# A nanobody against a haloarchaeal TrmB-domain protein

The nanobody covered a patch of strands and loops on a TrmB N-terminal domain-containing transcription regulator from Halobacteria. The strands presented basic and aliphatic side chains, flanked by a loop rich in proline and glutamate and by the end of the chain.

Target sequence: MNDVNRDKKGQFESEHGATVETVFEAMEPMEPYTTGEIADMVDAPRRTVYNYLEELAGQGRVRKKKPEPRRAIWIRTI

Starting nanobody: QVQLQESGGGLVQAGGSLRLSCAVSGSSEVIHAMGWYRQAPGKQREFVASITDVGRIDYRDSVKGRFTISRDNAKNTVYLQMNSLKPEDTAVYYCNALFDDPEDGEFVGLYWGQGTQVTVSS

Backbone model:
Amino acid sequence: MNDVNRDKKGQFESEHGATVETVFEAMEPMEPYTTGEIADMVDAPRRTVYNYLEELAGQGRVRKKKPEPRRAIWIRTI
Amino acid sequence: QVQLQESGGGLVQAGGSLRLSCAVSGSSEVIHAMGWYRQAPGKQREFVASITDVGRIDYRDSVKGRFTISRDNAKNTVYLQMNSLKPEDTAVYYCNALFDDPEDGEFVGLYWGQGTQVTVSS
Repeated sequence: MNDVNRDKKGQFESEHGATVETVFEAMEPMEPYTTGEIADMVDAPRRTVYNYLEELAGQGRVRKKKPEPRRAIWIRTI
Repeated sequence: QVQLQESGGGLVQAGGSLRLSCAVSGSSEVIHAMGWYRQAPGKQREFVASITDVGRIDYRDSVKGRFTISRDNAKNTVYLQMNSLKPEDTAVYYCNALFDDPEDGEFVGLYWGQGTQVTVSS
């Protein structure tokens, strides 16, 4: 089983060690970021970071704005 | 037009206290969160504290225990009580406010004040 397929709990383990909490801790509160900026900050794939950000938004810890269909801006609020 | 107005800055001796206020006007939209950033000369702006409409609070580690953020939702005003001030707290302090879209849970905008100077002398 490779690293991408080891998490059966609905989480992907990044080859770079990034997690939902790593993404959260990389963000300054009340500061806007794109998905790509965060991905660069944590050195992780954009799609992995997007999925973690969606989880954080579902937890109420970040807020999202989609000015265009493939672009999201995220703000950590707690 | 949304406007944020900071007040309460000034000159204070180390160990002293100041209370900053930031009043938001010009919108009937819901303010999800309000916060404070600061910027010292030649440095990047840095987070200080934030508070959400449900009272969840975050602080920069270096101000925990000395600074207290609060908000008065009826006045659309956020406060920063700054105690035990140190020379390294010297900066221009900016407030910001994050407005929600009431229909879809996305944010509409993040707005900044013009800043208030805080100077802590030793």

Residues are numbered sequentially along each chain, not by an antibody scheme. All structures and binding effects described here were computed rather than measured. Each step mutated the parent sequence, meaning the best nanobody so far, and was compared with it.

## 1. D100N

With D100N in CDR3, predicted binding was much weaker. Asp100 had formed a salt bridge with the target's Arg63, and the variant could not be placed reliably. Asparagine is similar in shape but neutral, which suggested that the charge mattered.

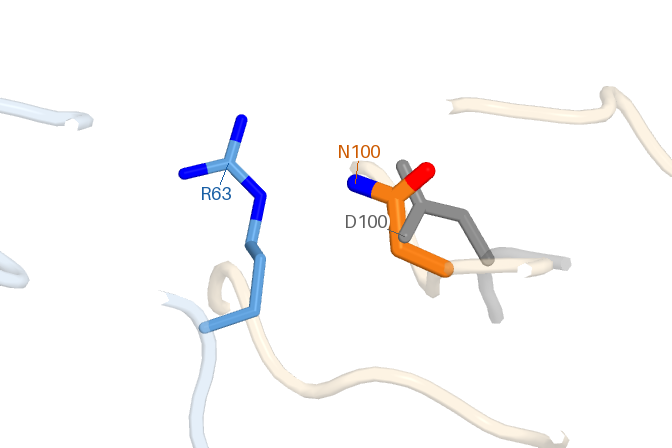
D100N beside Arg63, with the old side chain gray, the new one orange and target residues blue. These views use one predicted model apiece and draw its polar contacts as dashes; the text goes by what most predictions agree on, which may be fewer bonds.

## 2. G35M and E106Y

Together, G35M in CDR1 and E106Y in CDR3 were predicted to be highly damaging. Gly35 had grazed the target's Met30, while Glu106 had rested against Lys64 and hydrogen-bonded to the Lys66 backbone. No dependable pose emerged. Added bulk or lost charge could have been responsible, but the mutations were not separated.

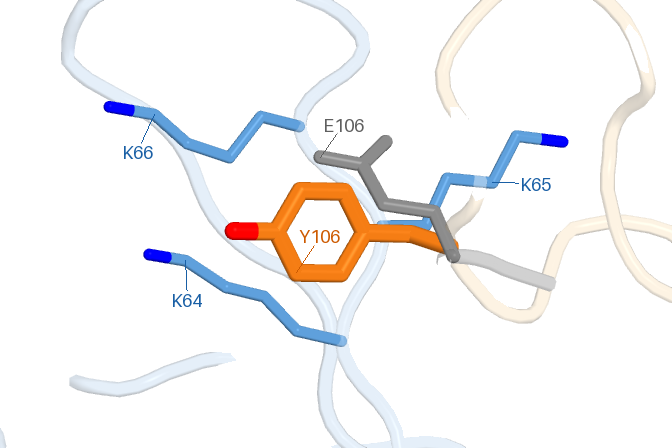
E106Y, laid onto the parent's pose, with target Lys64, Lys65 and Lys66.

## 3. M34V

The CDR1 mutation M34V ranked worse. Met34 had only brushed the target's Met30, and the variant's placement was uncertain. So faint a contact did not explain the loss.

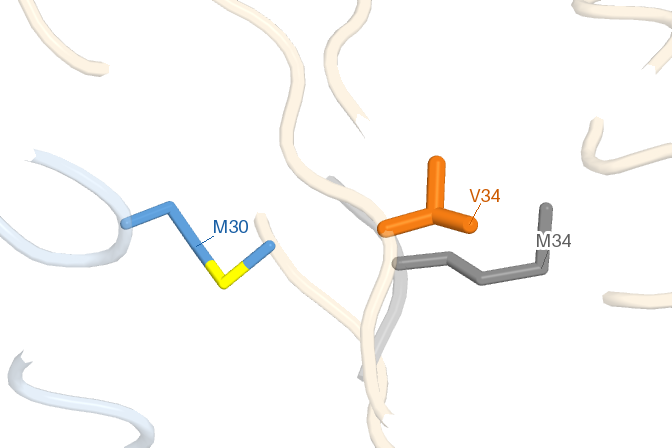
M34V with target Met30.

## 4. N96D and F107Q

The modelled interaction became far weaker with N96D and F107Q, both in CDR3, and no clear pose remained. Asn96 had touched the target's Met30 and hydrogen-bonded to its backbone. Phe107 had lain against Arg63, Lys64, Lys65, Ile73 and Ile75, sharing a backbone hydrogen bond with Lys64. Losing either the amide's hydrogen-bond donor or the aromatic ring could have been costly.

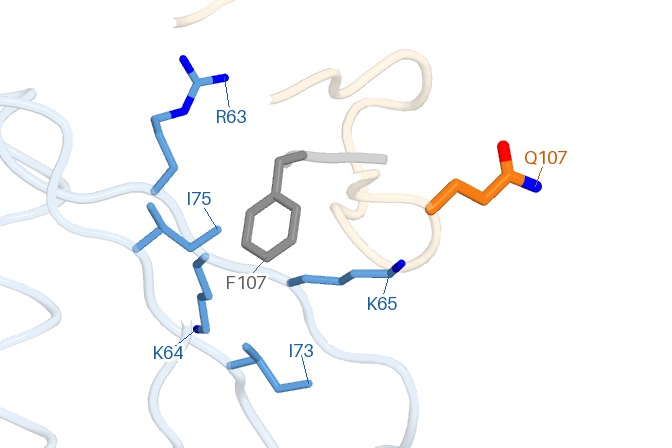
F107Q, overlaid on the parent's pose, with target Arg63, Lys64, Lys65, Ile73 and Ile75.

## 5. L98V

L98V in CDR3 was expected to hurt badly. Leu98 had made a hydrophobic contact with the target's Ile75. The variant's position was unresolved, but the shorter valine plausibly fell short of that partner.

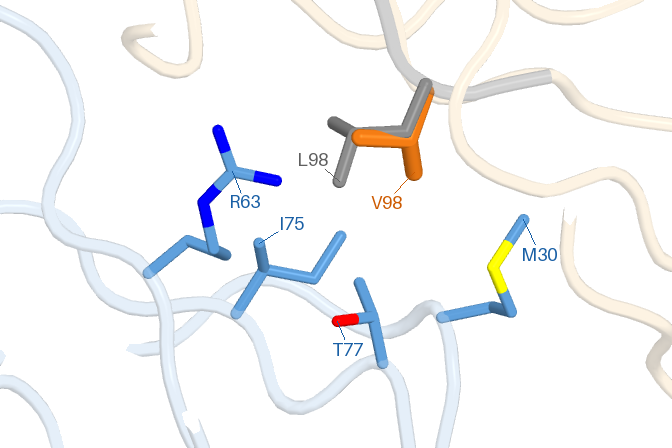
L98V with target Met30, Arg63, Ile75 and Thr77.

## 6. D100E

D100E ranked worse, though less severely than D100N. The model no longer settled on a pose. Glutamate kept the charge with an extra methylene, so the salt bridge to the target's Arg63 seemed to depend on reach as well.

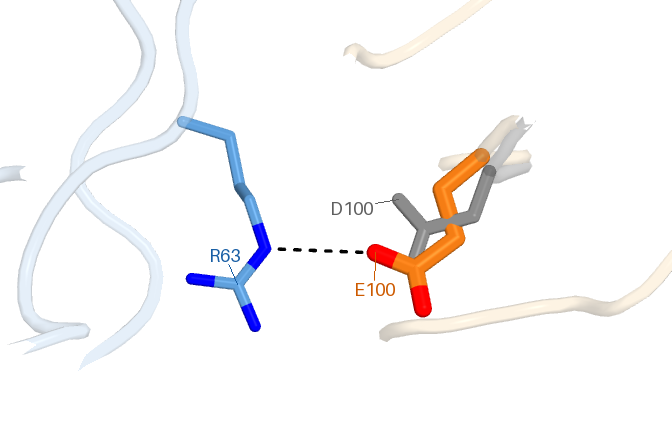
D100E with target Arg63.

## 7. F107I

Predicted binding fell sharply with F107I, and the binding mode became uncertain. Isoleucine remained hydrophobic, but probably could not match a flat ring spread across the target's Ile73, Ile75 and the aliphatic stems of its basic residues.

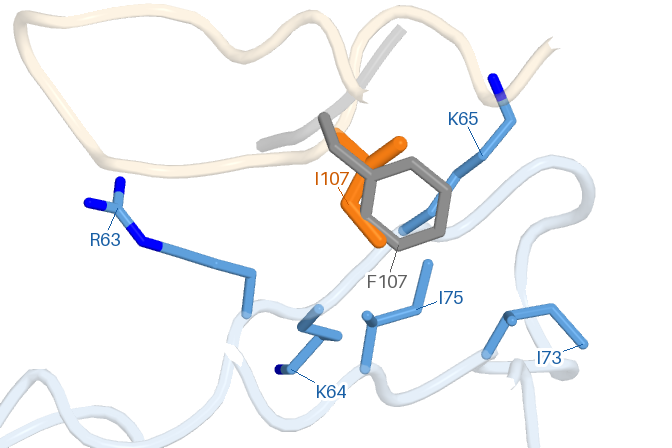
F107I with target Arg63, Lys64, Lys65, Ile73 and Ile75.

## 8. A97L

A97L in CDR3 was predicted to be damaging. Ala97 had made only marginal contact with the target's Met30, and the variant had no trustworthy pose. The contacts offered no cause.

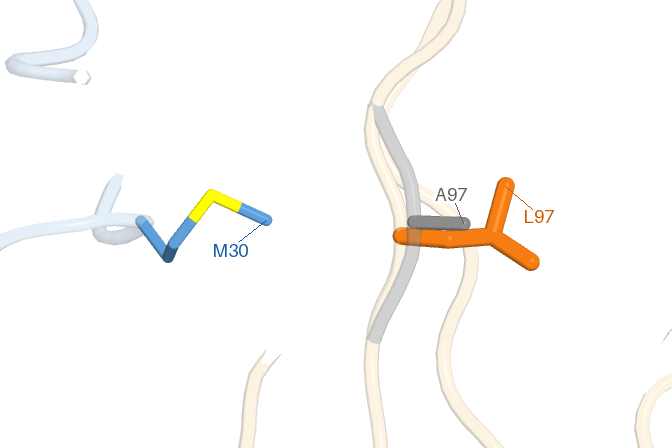
A97L with target Met30.

## 9. M34L and F107V

The combination of M34L and F107V ranked far worse and could not be positioned reliably. Met34 had scarcely met the target, whereas Phe107 had covered much of its strand surface. Loss of the ring was the likelier cause, given F107I, although Leu34 may have contributed.

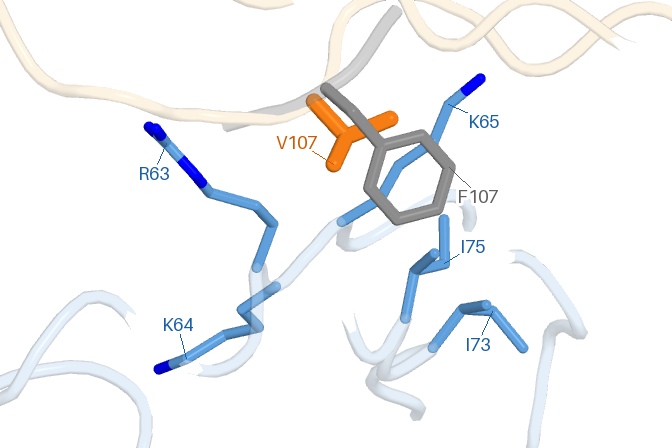
F107V with target Arg63, Lys64, Lys65, Ile73 and Ile75.

## 10. A97Y

With A97Y, predicted binding was stronger, and the mutation entered the parent sequence. Tyr97 only grazed the target's Met30, as alanine had, so the contacts did not explain the gain. Since leucine had ranked worse here, added size alone was no explanation either.

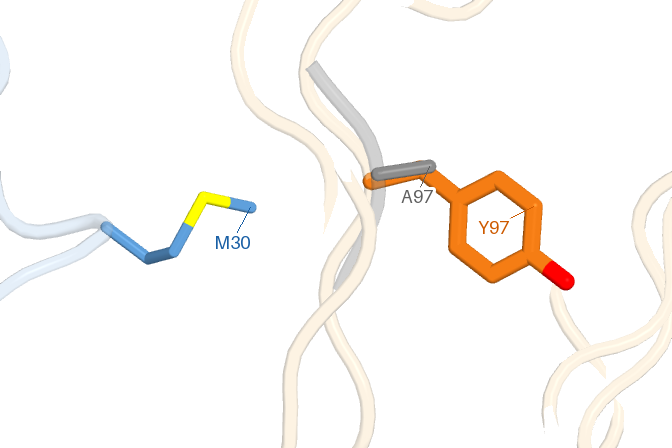
A97Y with target Met30.

## 11. V108Y

The CDR3 mutation V108Y was predicted to be advantageous and was carried forward. Tyr108 kept valine's backbone hydrogen bond to the target's Lys65, and the binder's Glu106 gained a backbone hydrogen bond to Arg63. Tyrosine may have helped by adjusting how the loop lay along the strand.

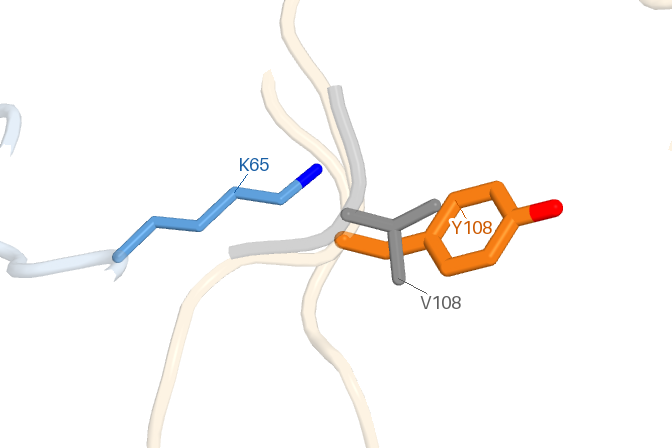
V108Y with target Lys65.

## 12. T52D and L110F

The modelled interaction grew stronger with T52D in CDR2 and L110F in CDR3, and both were kept. Residue 52 shifted its contact from the target's Thr77 to Ile78, while Phe110 retained leucine's partners, Met30, Pro32 and Ile75.

Elsewhere on the binder, Ser50 gained a hydrogen bond to the Thr77 backbone, Ala33 met Thr77 and Asp58 met Ile78. His32 lost contact with Thr77, and Leu98 with Met30. The ring may have filled its hydrophobic patch better, or CDR2 may have settled more closely, but neither mutation could be credited alone.

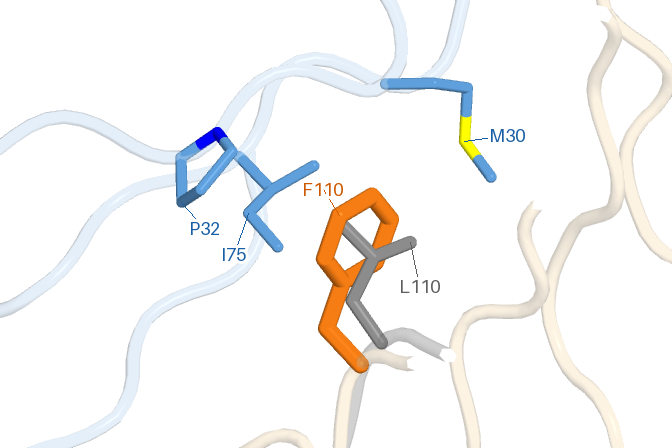
L110F with target Met30, Pro32 and Ile75.

## 13. Y108I

Y108I ranked much worse. Ile108 merely brushed the target's Lys65, without tyrosine's backbone hydrogen bond, and the binder's Glu106 lost its bond to Arg63. The loop had apparently loosened. Branching alone could not account for this, because the original valine had supported the Lys65 bond.

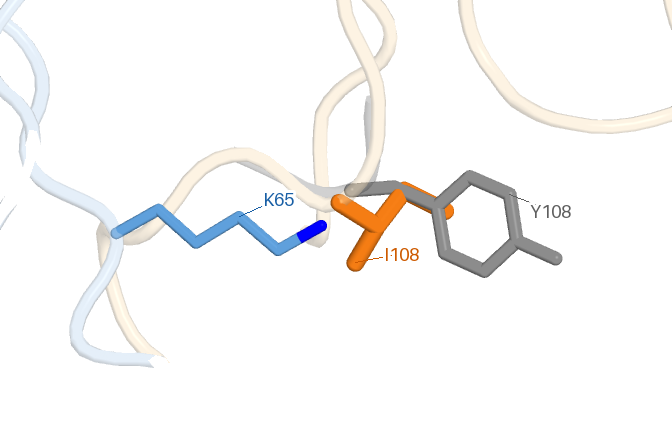
Y108I with target Lys65.

## 14. R56E

R56E in CDR2 was predicted to be very damaging, leaving no reliable pose. Arg56 had leaned on the target's Ile78. Glutamate shortened the side chain and placed another negative charge close in sequence to the binder's Asp52 and Asp58, either of which might have disturbed the fit.

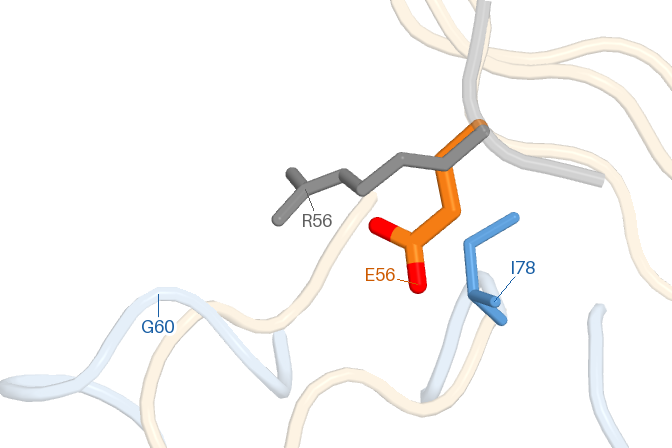
R56E, laid onto the parent's pose, with target Gly60 and Ile78.

## 15. Y108I and G109A

Predicted binding was far weaker when Y108I was paired with G109A in CDR3. Tyr108 had hydrogen-bonded through its backbone to the target's Lys65, which Gly109 had lightly touched. Unlike Y108I alone, the pair gave no dependable pose, hinting that alanine added a disturbance of its own.

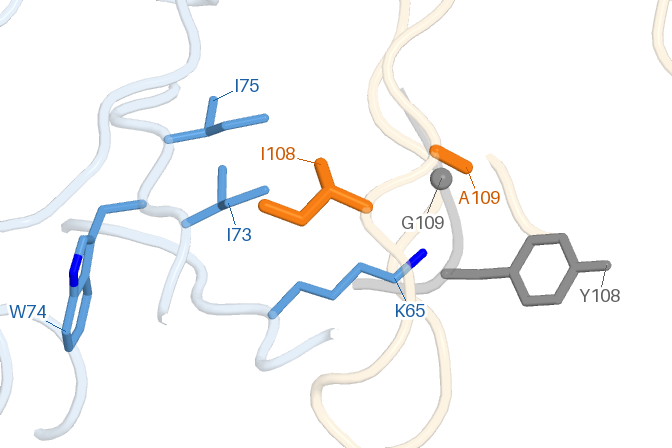
Y108I and G109A, overlaid on the parent's pose, with target Lys65, Ile73, Trp74 and Ile75.

## 16. G109A

On its own, G109A was expected to hurt severely, and the pose was again uncertain. Gly109 had hardly any contact with the target to lose. The loop may have needed a backbone conformation favored by glycine, or lacked room for a methyl group.

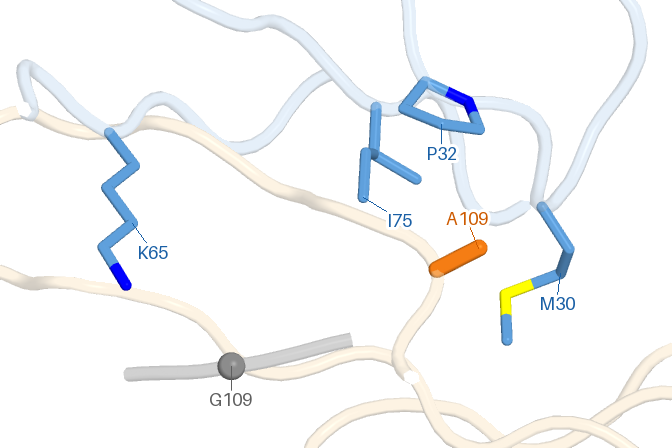
G109A, laid onto the parent's pose, with target Met30, Pro32, Lys65 and Ile75.

## 17. Y97A and Y108I

The modelled interaction weakened greatly with Y97A and Y108I. Residue 97 still grazed the target's Met30, but the backbone hydrogen bonds from residue 108 to Lys65 and from Glu106 to Arg63 disappeared, as with Y108I alone. New contacts of the binder's His32 with Thr77 and Glu106 with Lys66 did not compensate.

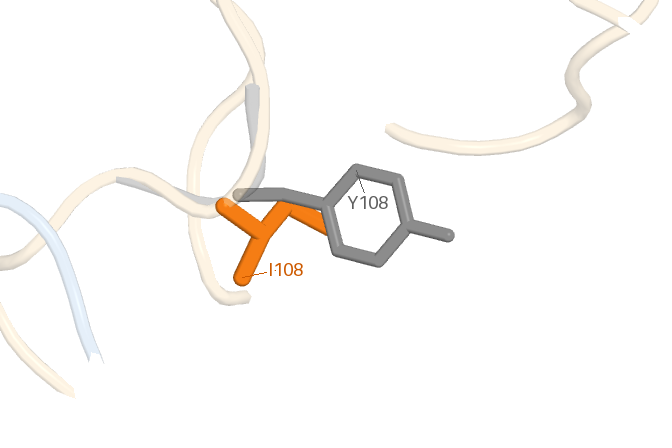
Y108I, with no target residue close enough to be drawn.

## 18. M34A

M34A was predicted to be tolerated, ranking level with the parent sequence, and was not adopted. Ala34 remained in faint contact with the target's Met30. The binder's Asp58 lost its salt bridge to Arg76, and Glu106 lost its Arg63 bond and Lys65 contact, so these interactions may not have been essential. Valine's earlier cost could have reflected its branching or the different parent.

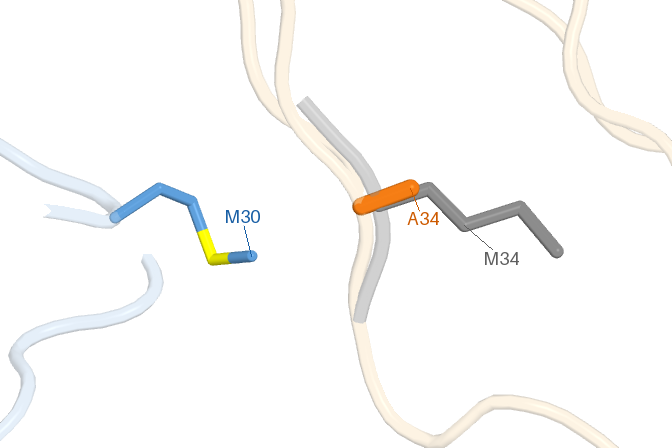
M34A with target Met30.

## 19. E106S

E106S ranked far worse. Glu106 had lain along the target's Lys64 and Lys65, with hydrogen bonds to Arg63 and the Lys66 backbone, whereas Ser106 only touched Lys66. A long, acidic side chain probably suited this basic stretch better than a short, neutral one.

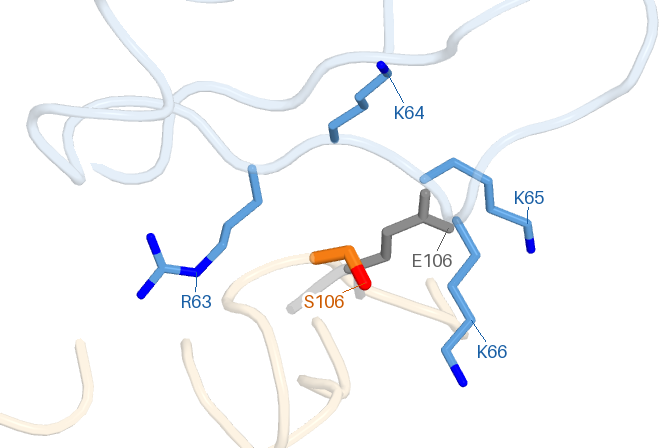
E106S with target Arg63, Lys64, Lys65 and Lys66.

## What the target wants from a binder

The best design came from step 12 and carried T52D, A97Y, V108Y and L110F. It ranked far better than the start, with moderate confidence in its predicted interface.

Final nanobody: QVQLQESGGGLVQAGGSLRLSCAVSGSSEVIHAMGWYRQAPGKQREFVASIDDVGRIDYRDSVKGRFTISRDNAKNTVYLQMNSLKPEDTAVYYCNYLFDDPEDGEFYGFYWGQGTQVTVSS

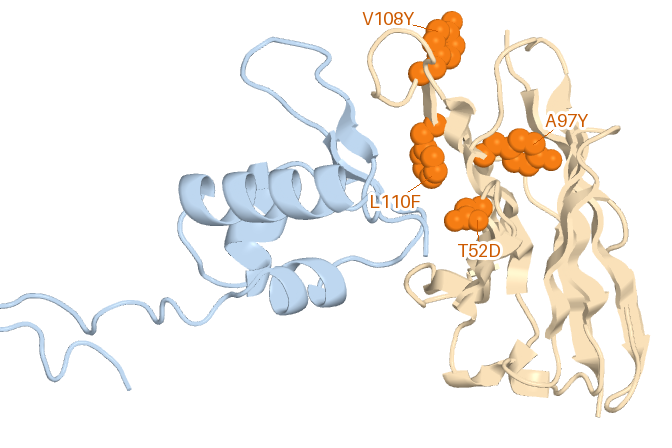
The final complex, with the target pale blue, the binder pale orange and the side chains that differ from the start as orange spheres.

The predictions favored a CDR3 lying along the target's basic strand, with Asp100 paired to Arg63 and the long, acidic Glu106 beside the lysines. They favored an aromatic Phe107 over Ile73 and Ile75, leucine at 98 against Ile75, tyrosine at 108 with its backbone bonded to Lys65, and glycine at 109. Tyrosine was also preferred at 97, for reasons the contacts did not reveal.

Around the target's Met30, the model placed the binder's Tyr37 and Asn96 as backbone hydrogen-bond partners and Phe110 as hydrophobic cover. Framework Phe47 met Pro29, and Arg45 paired with Glu31. CDR2 held the end of the target chain through Ser50, Asp52, Arg56 and Asp58, with Asp52 and Phe110 supported only as a pair.

The predictions argued against neutralizing or lengthening Asp100, shortening Leu98 or Glu106, removing the ring at 107, placing isoleucine at 108, adding a side chain at 109 and reversing the charge at 56.